Designing a small protein to bind a tail assembly protein

The target is a tail assembly protein, or possibly one domain of it: MELTVAKRSIEIKFDFKTMFKINNRLGTVNKETGERNADGVGTLFYKILERDDTAIVDLVKLSVGSGKKALSEDEVLDSIAELVEEEGSTEALFKEVENDMVESGFFKEKISKYIESMEKSVKYLEAREDADEAQIQIVKDMIGKMKDAIS

The starting binder is: MTTEERIEEIIENVGDPEVREAMAKTFEDLIEFAREGDTEIFNNLLMFYIQAVKKLIKKKLDEDDQEKAFEILEEFRDALEELAAEEEEEQ

Co-folded model of the target and the binder:
């Protein structure tokens, strides 16, 4: 897909190289090694479903890289603000990202594995003596949202 | 200063009482998970809770206050991850 930022057309590809960059930026930190885990794609997908604008900032900045062509967070946020003024929402943008992630074999596979990890977390929560059913249902609702989106 | 004390100070730096309460709840729940759960479960729940606080900040605060609150939230996330690492080493 393509997005216009600061009058530039930015190509966003959901390929293996982009997956690696996303995991390095958004992956959780391994508590024993200090290194980032490979769960960043799942985190990104969750942010996209939540309509978190920082997911777009991350994607644009990763796509252009560092150096002379780098874009600032403010430049990306300004472009998102312009989109809201012109179209009334960012919904079409987020939908396009969501669809492209799901259509990528690399991303869809990692998202599916992330969902499996989240399902294990739900089982852990359900097994606790002080299980909080409302909290568990919120997590289950998000898992359902992610499953629906990749189906 | 302990990591727990640092987290408490970070929470107090947030001016909005509703955001402060959400962060305090996050701290209460996640410290318990850090002591009991494995790393994967903690990390999954941390991400969920942080996103919930981000949504509250976007809903409650104006743009200028949001930027400051997001910076504080990043410090909060980092401190929680540090706390989890400390808890694992003690086990």
């Amino acid at each position: 897909m393509e997005l216009t930022v600061a009058k530039r057309s930015i190509e966003i590809k959901f390929d293996f190289k982009t997956m690696f960059k996303i995991n390095n930026r958004l992956g959780t930190v391994n508590k024993e090694t200090g290194e980032r885990n490979a769960d960043g794609v799942g985190t990104l997908f969750y942010k996209i479903l939540e309509r978190d604008d920082t997911a777009i900032v991350d994607l644009v900045k990763l796509s252009v890289g560092s150096g002379k062509k780098a874009l600032s967070e403010d430049e990306v946020l300004d472009s998102i603000a312009e989109l809201v003024e012109e179209e009334g929402s960012t919904e079409a943008l987020f939908k396009e990202v969501e669809n492209d992630m799901v259509e990528s074999g690399f991303f869809k596979e990692k998202i599916s594995k992330y969902i499996e990890s989240m399902e294990k977390s739900v089982k852990y929560l359900e097994a606790r003596e002080d299980a909080d059913e409302a909290q568990i249902q919120i997590v289950k609702d998000m898992i359902g949202k992610m499953k629906d989106a990749i189906s | 200063m302990t990591t727990e004390e640092r987290i408490e100070e970070i929470i107090e730096n947030v001016g909005d009482p509703e955001v402060r309460e959400a962060m305090a709840k996050t701290f209460e729940d996640l410290i318990e998970f850090a002591r009991e759960g494995d790393t994967e479960i903690f990390n999954n729940l941390l991400m969920f809770y942080i996103q919930a606080v981000k949504k509250l900040i976007k809903k409650k605060l104006d743009e200028d206050d949001q930027e400051k609150a997001f910076e504080i939230l990043e410090e909060f996330r980092d401190a929680l991850e540090e706390l989890a690492a400390e808890e694992e080493e003690e086990q």

Nothing here is tested in the laboratory, so every structure and every effect on binding is a model's prediction.

The first mutant is T39D + L56A, both in the binder's third helix. The starting binder cannot be placed reliably on the target, so the old contacts are unknown. The pair makes the predicted interaction stronger and becomes the running best. D39 rests against target N30 and hydrogen-bonds to the backbone of target K31, while A56 makes no lasting contact. This loop anchor is a plausible cause, though the mutations are not separated.

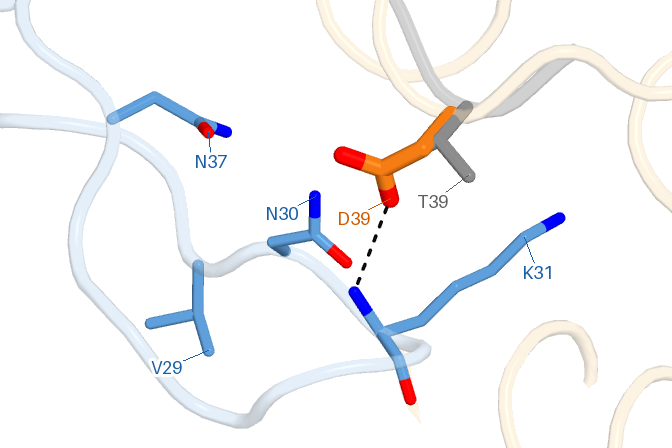
T39D near target N30 and K31, with the old side chain gray, the new one orange and target residues blue. In every panel, a dashed line is a polar contact in that particular model; the text counts only contacts that most of the models share.

Next comes E36L + F48Y. E36, in the second helix, hydrogen-bonds to target Y124 and pairs with target R128, while F48, in the third, lies against target Q135, I138 and V139. The mutations yield a far looser predicted binder, with no reliable placement. Leucine cannot make glutamate's polar bonds, and tyrosine brings a hydroxyl to a largely nonpolar patch, so either could be responsible.

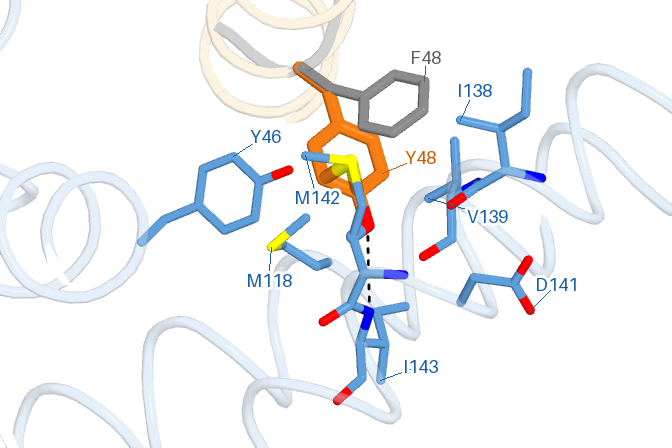
F48Y beside target I138, V139 and M142.

In F33L + I41Y, both original residues touch target Y124, and F33 also reaches target L125 and R128. When these mutations are introduced, the modelled complex is much weaker, and its arrangement becomes uncertain. Shrinking one side chain while enlarging another may spoil the fit around Y124.

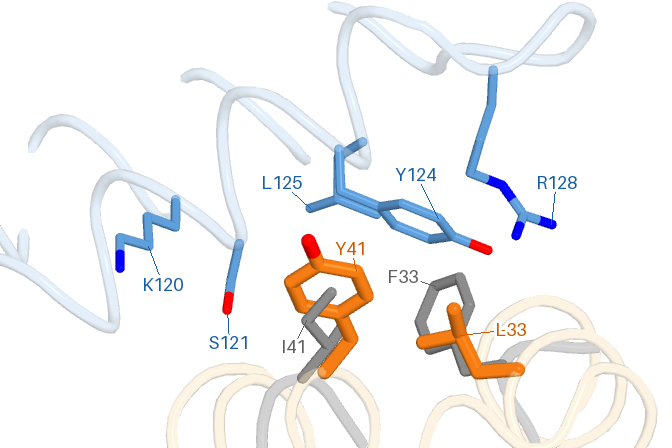
F33L and I41Y around target Y124, L125 and R128.

D39L + E40D alters the loop anchor and its neighbor E40, which hydrogen-bonds to target S117. Basically, the pair pushes predicted binding sharply downward. No dependable binding position remains. Leucine's side chain cannot accept a hydrogen bond from the target backbone, and the shorter aspartate may fall short of S117.

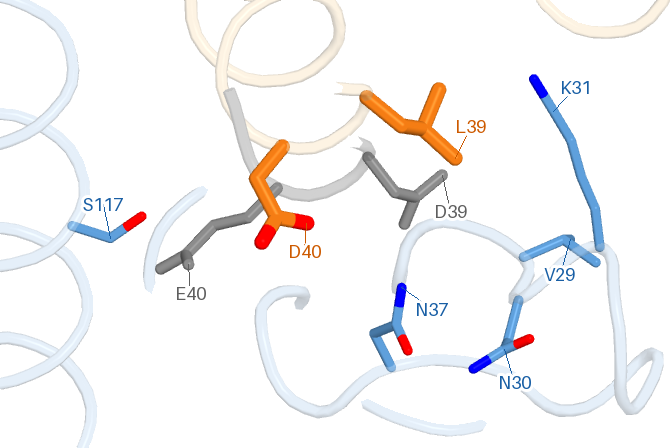
D39L and E40D with target N30, K31 and S117.

N44->H replaces a third-helix asparagine that hydrogen-bonds to the backbone and side chain of target S117 and to target S121, and touches target M118. If it is made, the binder is expected to bind worse. Histidine keeps the S121 bond and contacts target Y114, S117 and M118, but the S117 bonds disappear, and binder L45 loses touch with target S121 and Y124. The ring probably fits less neatly than the small amide.

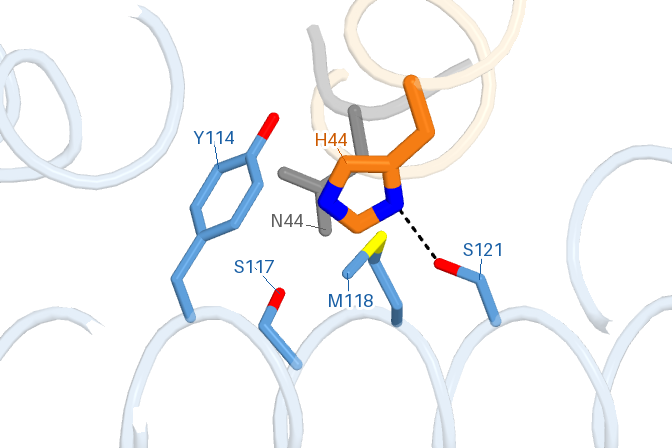
N44->H among target Y114, S117, M118 and S121.

E88->A changes a fourth-helix glutamate that sits against target E32, another negative charge. Relative to the running best, it makes the predicted interaction much stronger, and it is kept. Alanine lies against target K31 and E32, the backbones of binder A34 and G37 hydrogen-bond to K31, and D39 bonds to target N30. Removing the repulsion likely lets this loop settle against the binder.

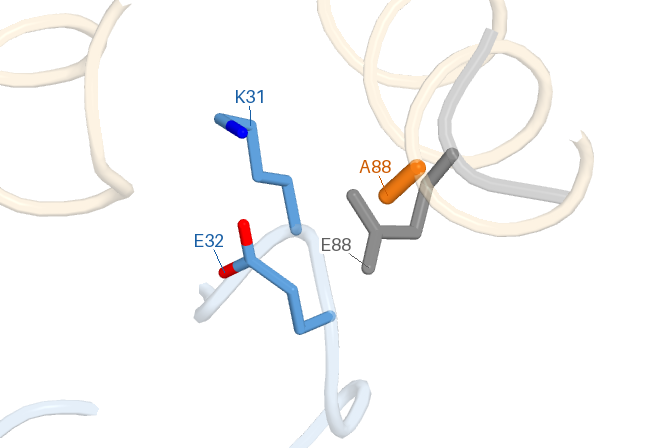
E88->A next to target K31 and E32.

M47F + K55R changes the third helix, where M47 touches target T43, Y46 and K47, and K55 forms a salt bridge with target E50. The pair yields a tighter predicted binder and becomes the running best. F47 covers the same residues. R55 keeps the bridge, hydrogen-bonds to target Y46 and touches target M142, though it nears the positive target K145. At the loop, binder D39 and N43 now engage target K31, and N43 also bonds to target T28, as the bonds gained with A88 disappear. Both the flat ring and arginine's longer reach could help.

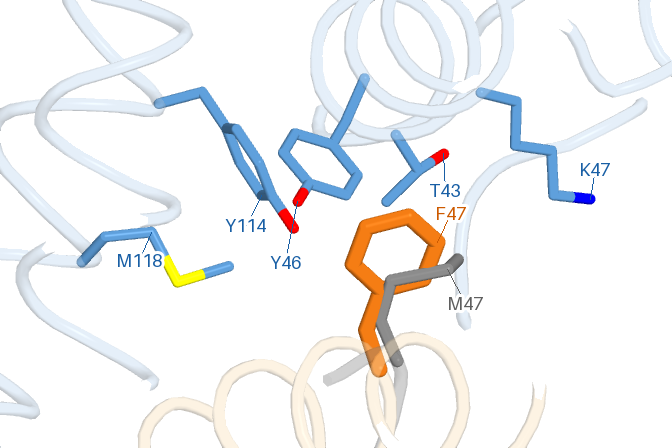
M47->F against target T43, Y46 and K47.

Now consider I41V + F48L. I41 touches target Y124, and F48 by now nestles among target Y46, M118, V139, M142 and I143. With these mutations, the predicted complex is weaker. Valine still touches Y124, but leucine misses Y46 and I143, and the binder's K31 salt bridge and N43 bonds to the loop are lost. Leucine may be too small for this hydrophobic pocket.

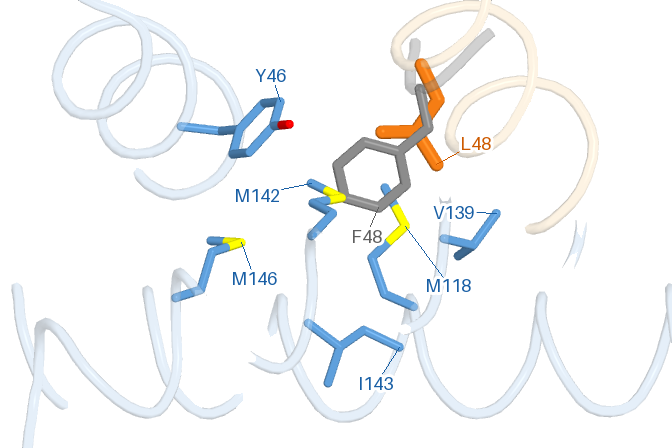
F48->L amid target Y46, M118, V139, M142 and I143.

A85->F enlarges a fourth-helix residue that only grazes target K31. Basically, it moves predicted binding neither up nor down, and the running best stands. The ring does lean on K31, but contact with a flexible lysine probably adds little.

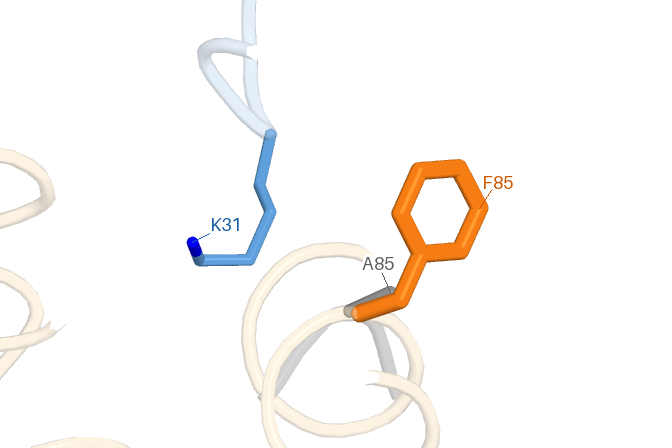
A85->F beside target K31.

F33I + Q91R changes the ring that meets target Y124, L125 and R128, along with the binder's last residue, which has no persistent contact. If both are made, the binder is predicted to bind about equally well, and neither is kept. I33 touches only Y124, and binder E36 loses its bridge to R128. However, R91 pairs with target E32, and binder D29 with R128, so gains may offset losses.

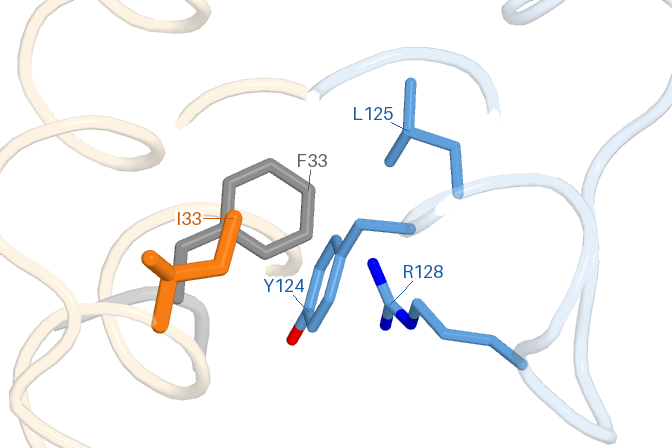
F33->I near target Y124, L125 and R128.

I41V + A85F revisits the isoleucine on target Y124 and the alanine at the edge of target K31. The predicted interaction is neither stronger nor weaker, so the running best stays. V41 retains Y124, and F85 touches target V29 and K31. Since A85->F alone is neutral, valine seems tolerated, which points to F48->L as the likelier cause of the earlier loss.

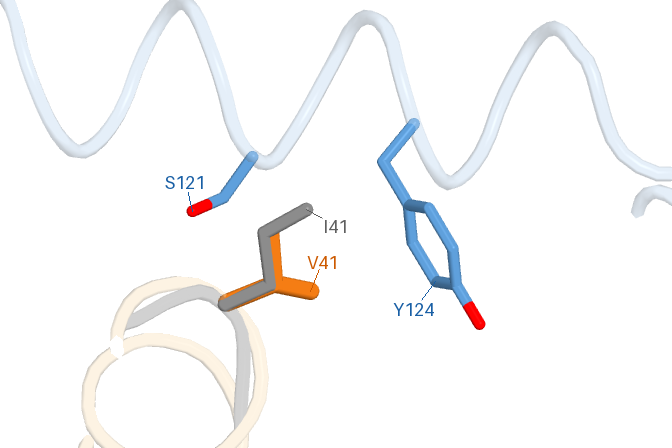
I41->V by target S121 and Y124.

N44->I returns to the asparagine bonded to target S117 and S121. Applied to this binder, it yields much looser predicted binding. Isoleucine contacts target Y114, S117, M118 and S121 but hydrogen-bonds to none, and binder N43 loses its bonds to the loop. As with histidine, added contact does not appear to replace asparagine's polar network.

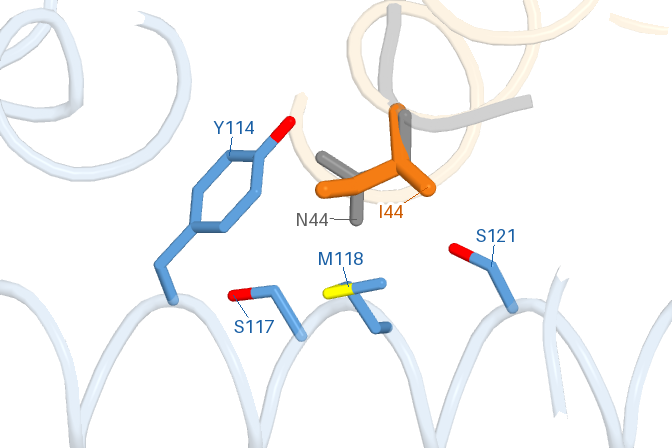
N44->I facing target Y114, S117, M118 and S121.

D39T + N43D alters the binder's grip on the target loop: D39 touches N30 and holds K31 by its backbone and its charge, while N43 hydrogen-bonds to T28 and K31. When the pair is introduced, the modelled complex is weaker. T39 merely brushes target K31 and E32. D43 takes over the K31 salt bridge and bonds to target N37, but no longer to T28. Moving the charge apparently does not reproduce the original hold.

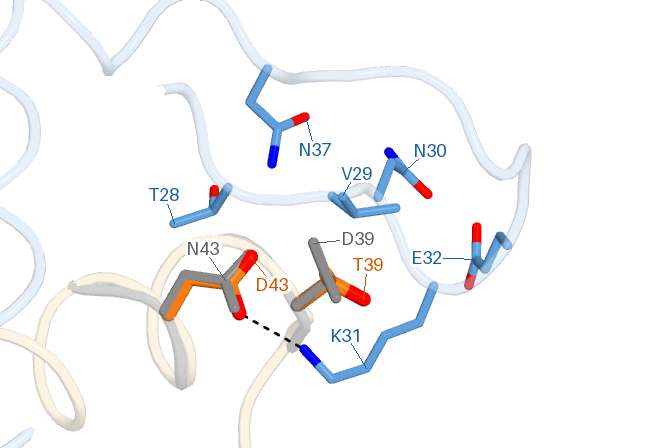
D39T and N43D along target T28, N30, K31, E32 and N37.

In Y49W + R55V, the third-helix tyrosine touches target Q135, and the arginine engages target Y46, E50 and M142. The pair drives predicted binding far downward. W49 has no stable contact, V55 scarcely reaches E50, and binder F48 slips away from target Y46 and I143. Losing arginine's charge and length is a likely cause, though tryptophan may contribute.

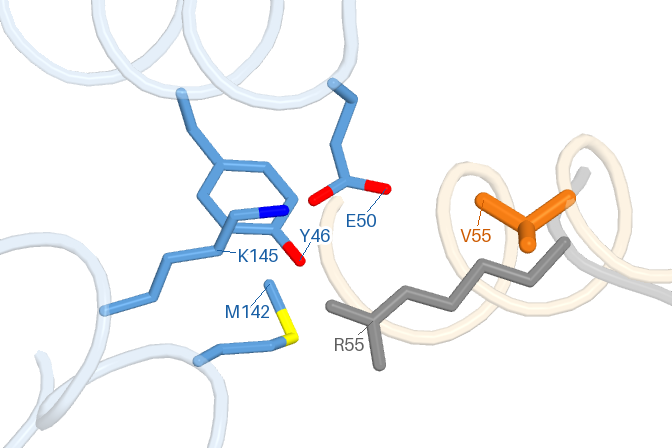
R55->V near target Y46, E50, M142 and K145.

D39->F changes only the aspartate that holds target N30 and K31. If it is made, the binder is expected to bind worse. The ring lies against target E32 instead, and binder N43 loses its bond to target T28. This supports the inference that position 39 needs a hydrogen-bonding, preferably acidic, side chain.

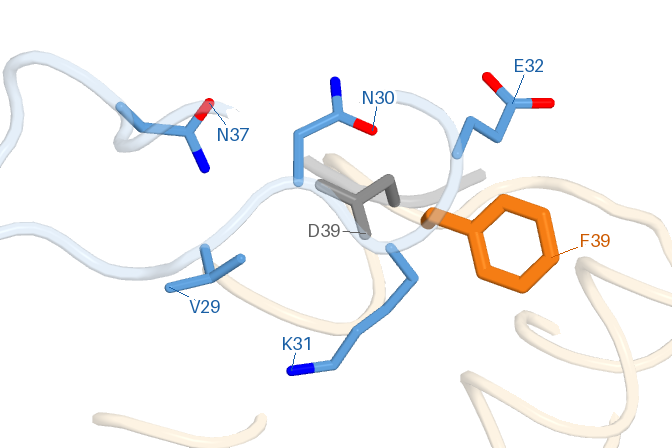
D39->F beside target N30, K31 and E32.

E40->L replaces the glutamate that hydrogen-bonds to target S117. Relative to the running best, the predicted interaction is about the same, and the mutation is not kept. Leucine hardly contacts S117, so that bond seems dispensable. This casts more suspicion on D39->L in the earlier D39L + E40D mutant.

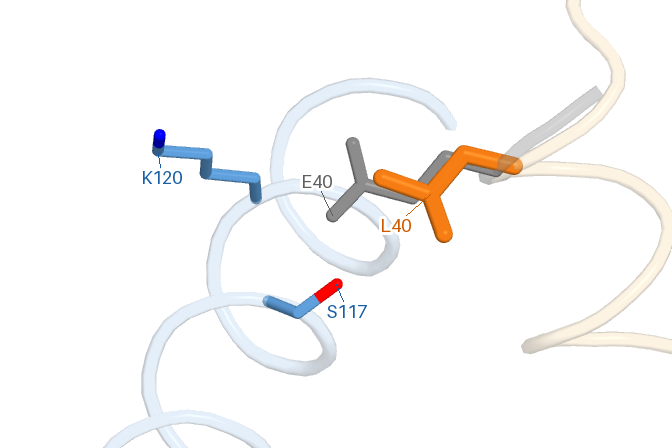
E40->L near target S117 and K120.

N44W + F48T replaces both the asparagine at target S117 and S121 and the ring in the pocket around target M118, V139 and M142. It yields a far looser predicted binder that cannot be placed with confidence. Tryptophan probably crowds the serines while threonine leaves the pocket underfilled, but their shares cannot be separated.

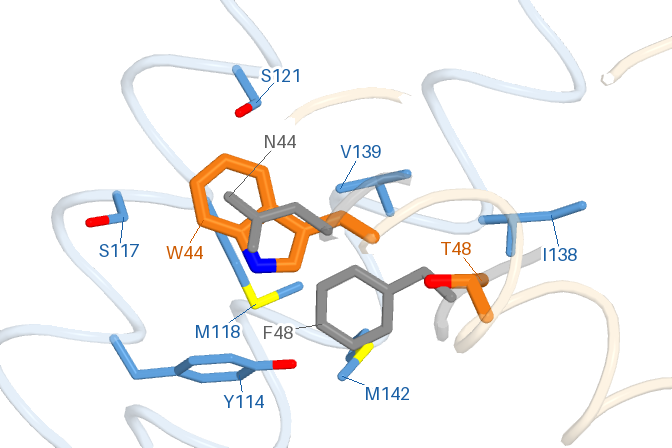
N44W and F48T with target S117, M118, S121, V139 and M142.

E40M + L45F changes the glutamate at target S117 and a third-helix leucine that touches target S121, Y124 and L125. With the pair in place, the predicted complex is much weaker. M40 rests on target S117 and K120, F45 loses Y124, and binder Q51 and R55 give up contacts with target Y46. Since position 40 tolerates leucine, the bulkier F45 is the likelier cause, perhaps by shifting the helix.

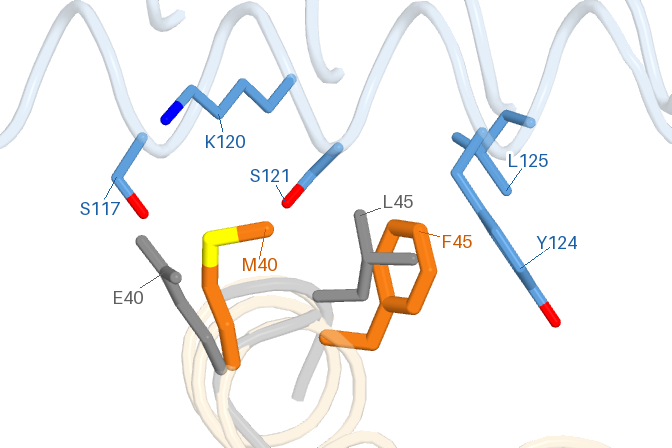
E40M and L45F against target S117, K120, S121, Y124 and L125.

The best design overall carries T39D + M47F + K55R + L56A + E88A. It is predicted to bind far better than the start, with a confidently modelled interface: MTTEERIEEIIENVGDPEVREAMAKTFEDLIEFAREGDDEIFNNLLFFYIQAVKRAIKKKLDEDDQEKAFEILEEFRDALEELAAEEAEEQ

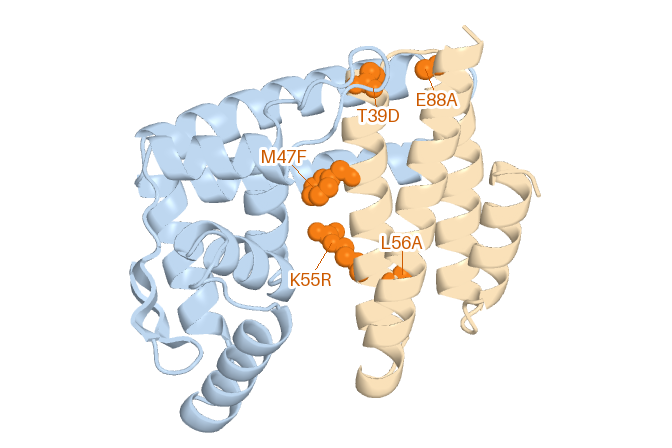
The final complex, with the target pale blue, the binder pale orange and side chains that differ from the start as orange spheres.

The predictions favor a binder whose third helix carries most of the interface. They favor a small amide at binder position 44 for target S117 and S121, and an aspartate at 39, supported by N43, for the target loop around K31. Evidence from paired mutations also favors phenylalanine at 48 for the hydrophobic pocket, leucine at 45 against target Y124 and L125, and phenylalanine at 47 with arginine at 55 near target Y46 and E50. The second helix adds F33 and the acidic E36 at target Y124 and R128, though neither is tested alone.

Binder positions 40 and 85 look tolerant, as does a modest trim at 41. The predictions argue against a negative charge at 88, facing target E32, against trading the polar anchors at 39 and 44 for bulk, and, less directly, against shrinking 48 or 55 or enlarging 45.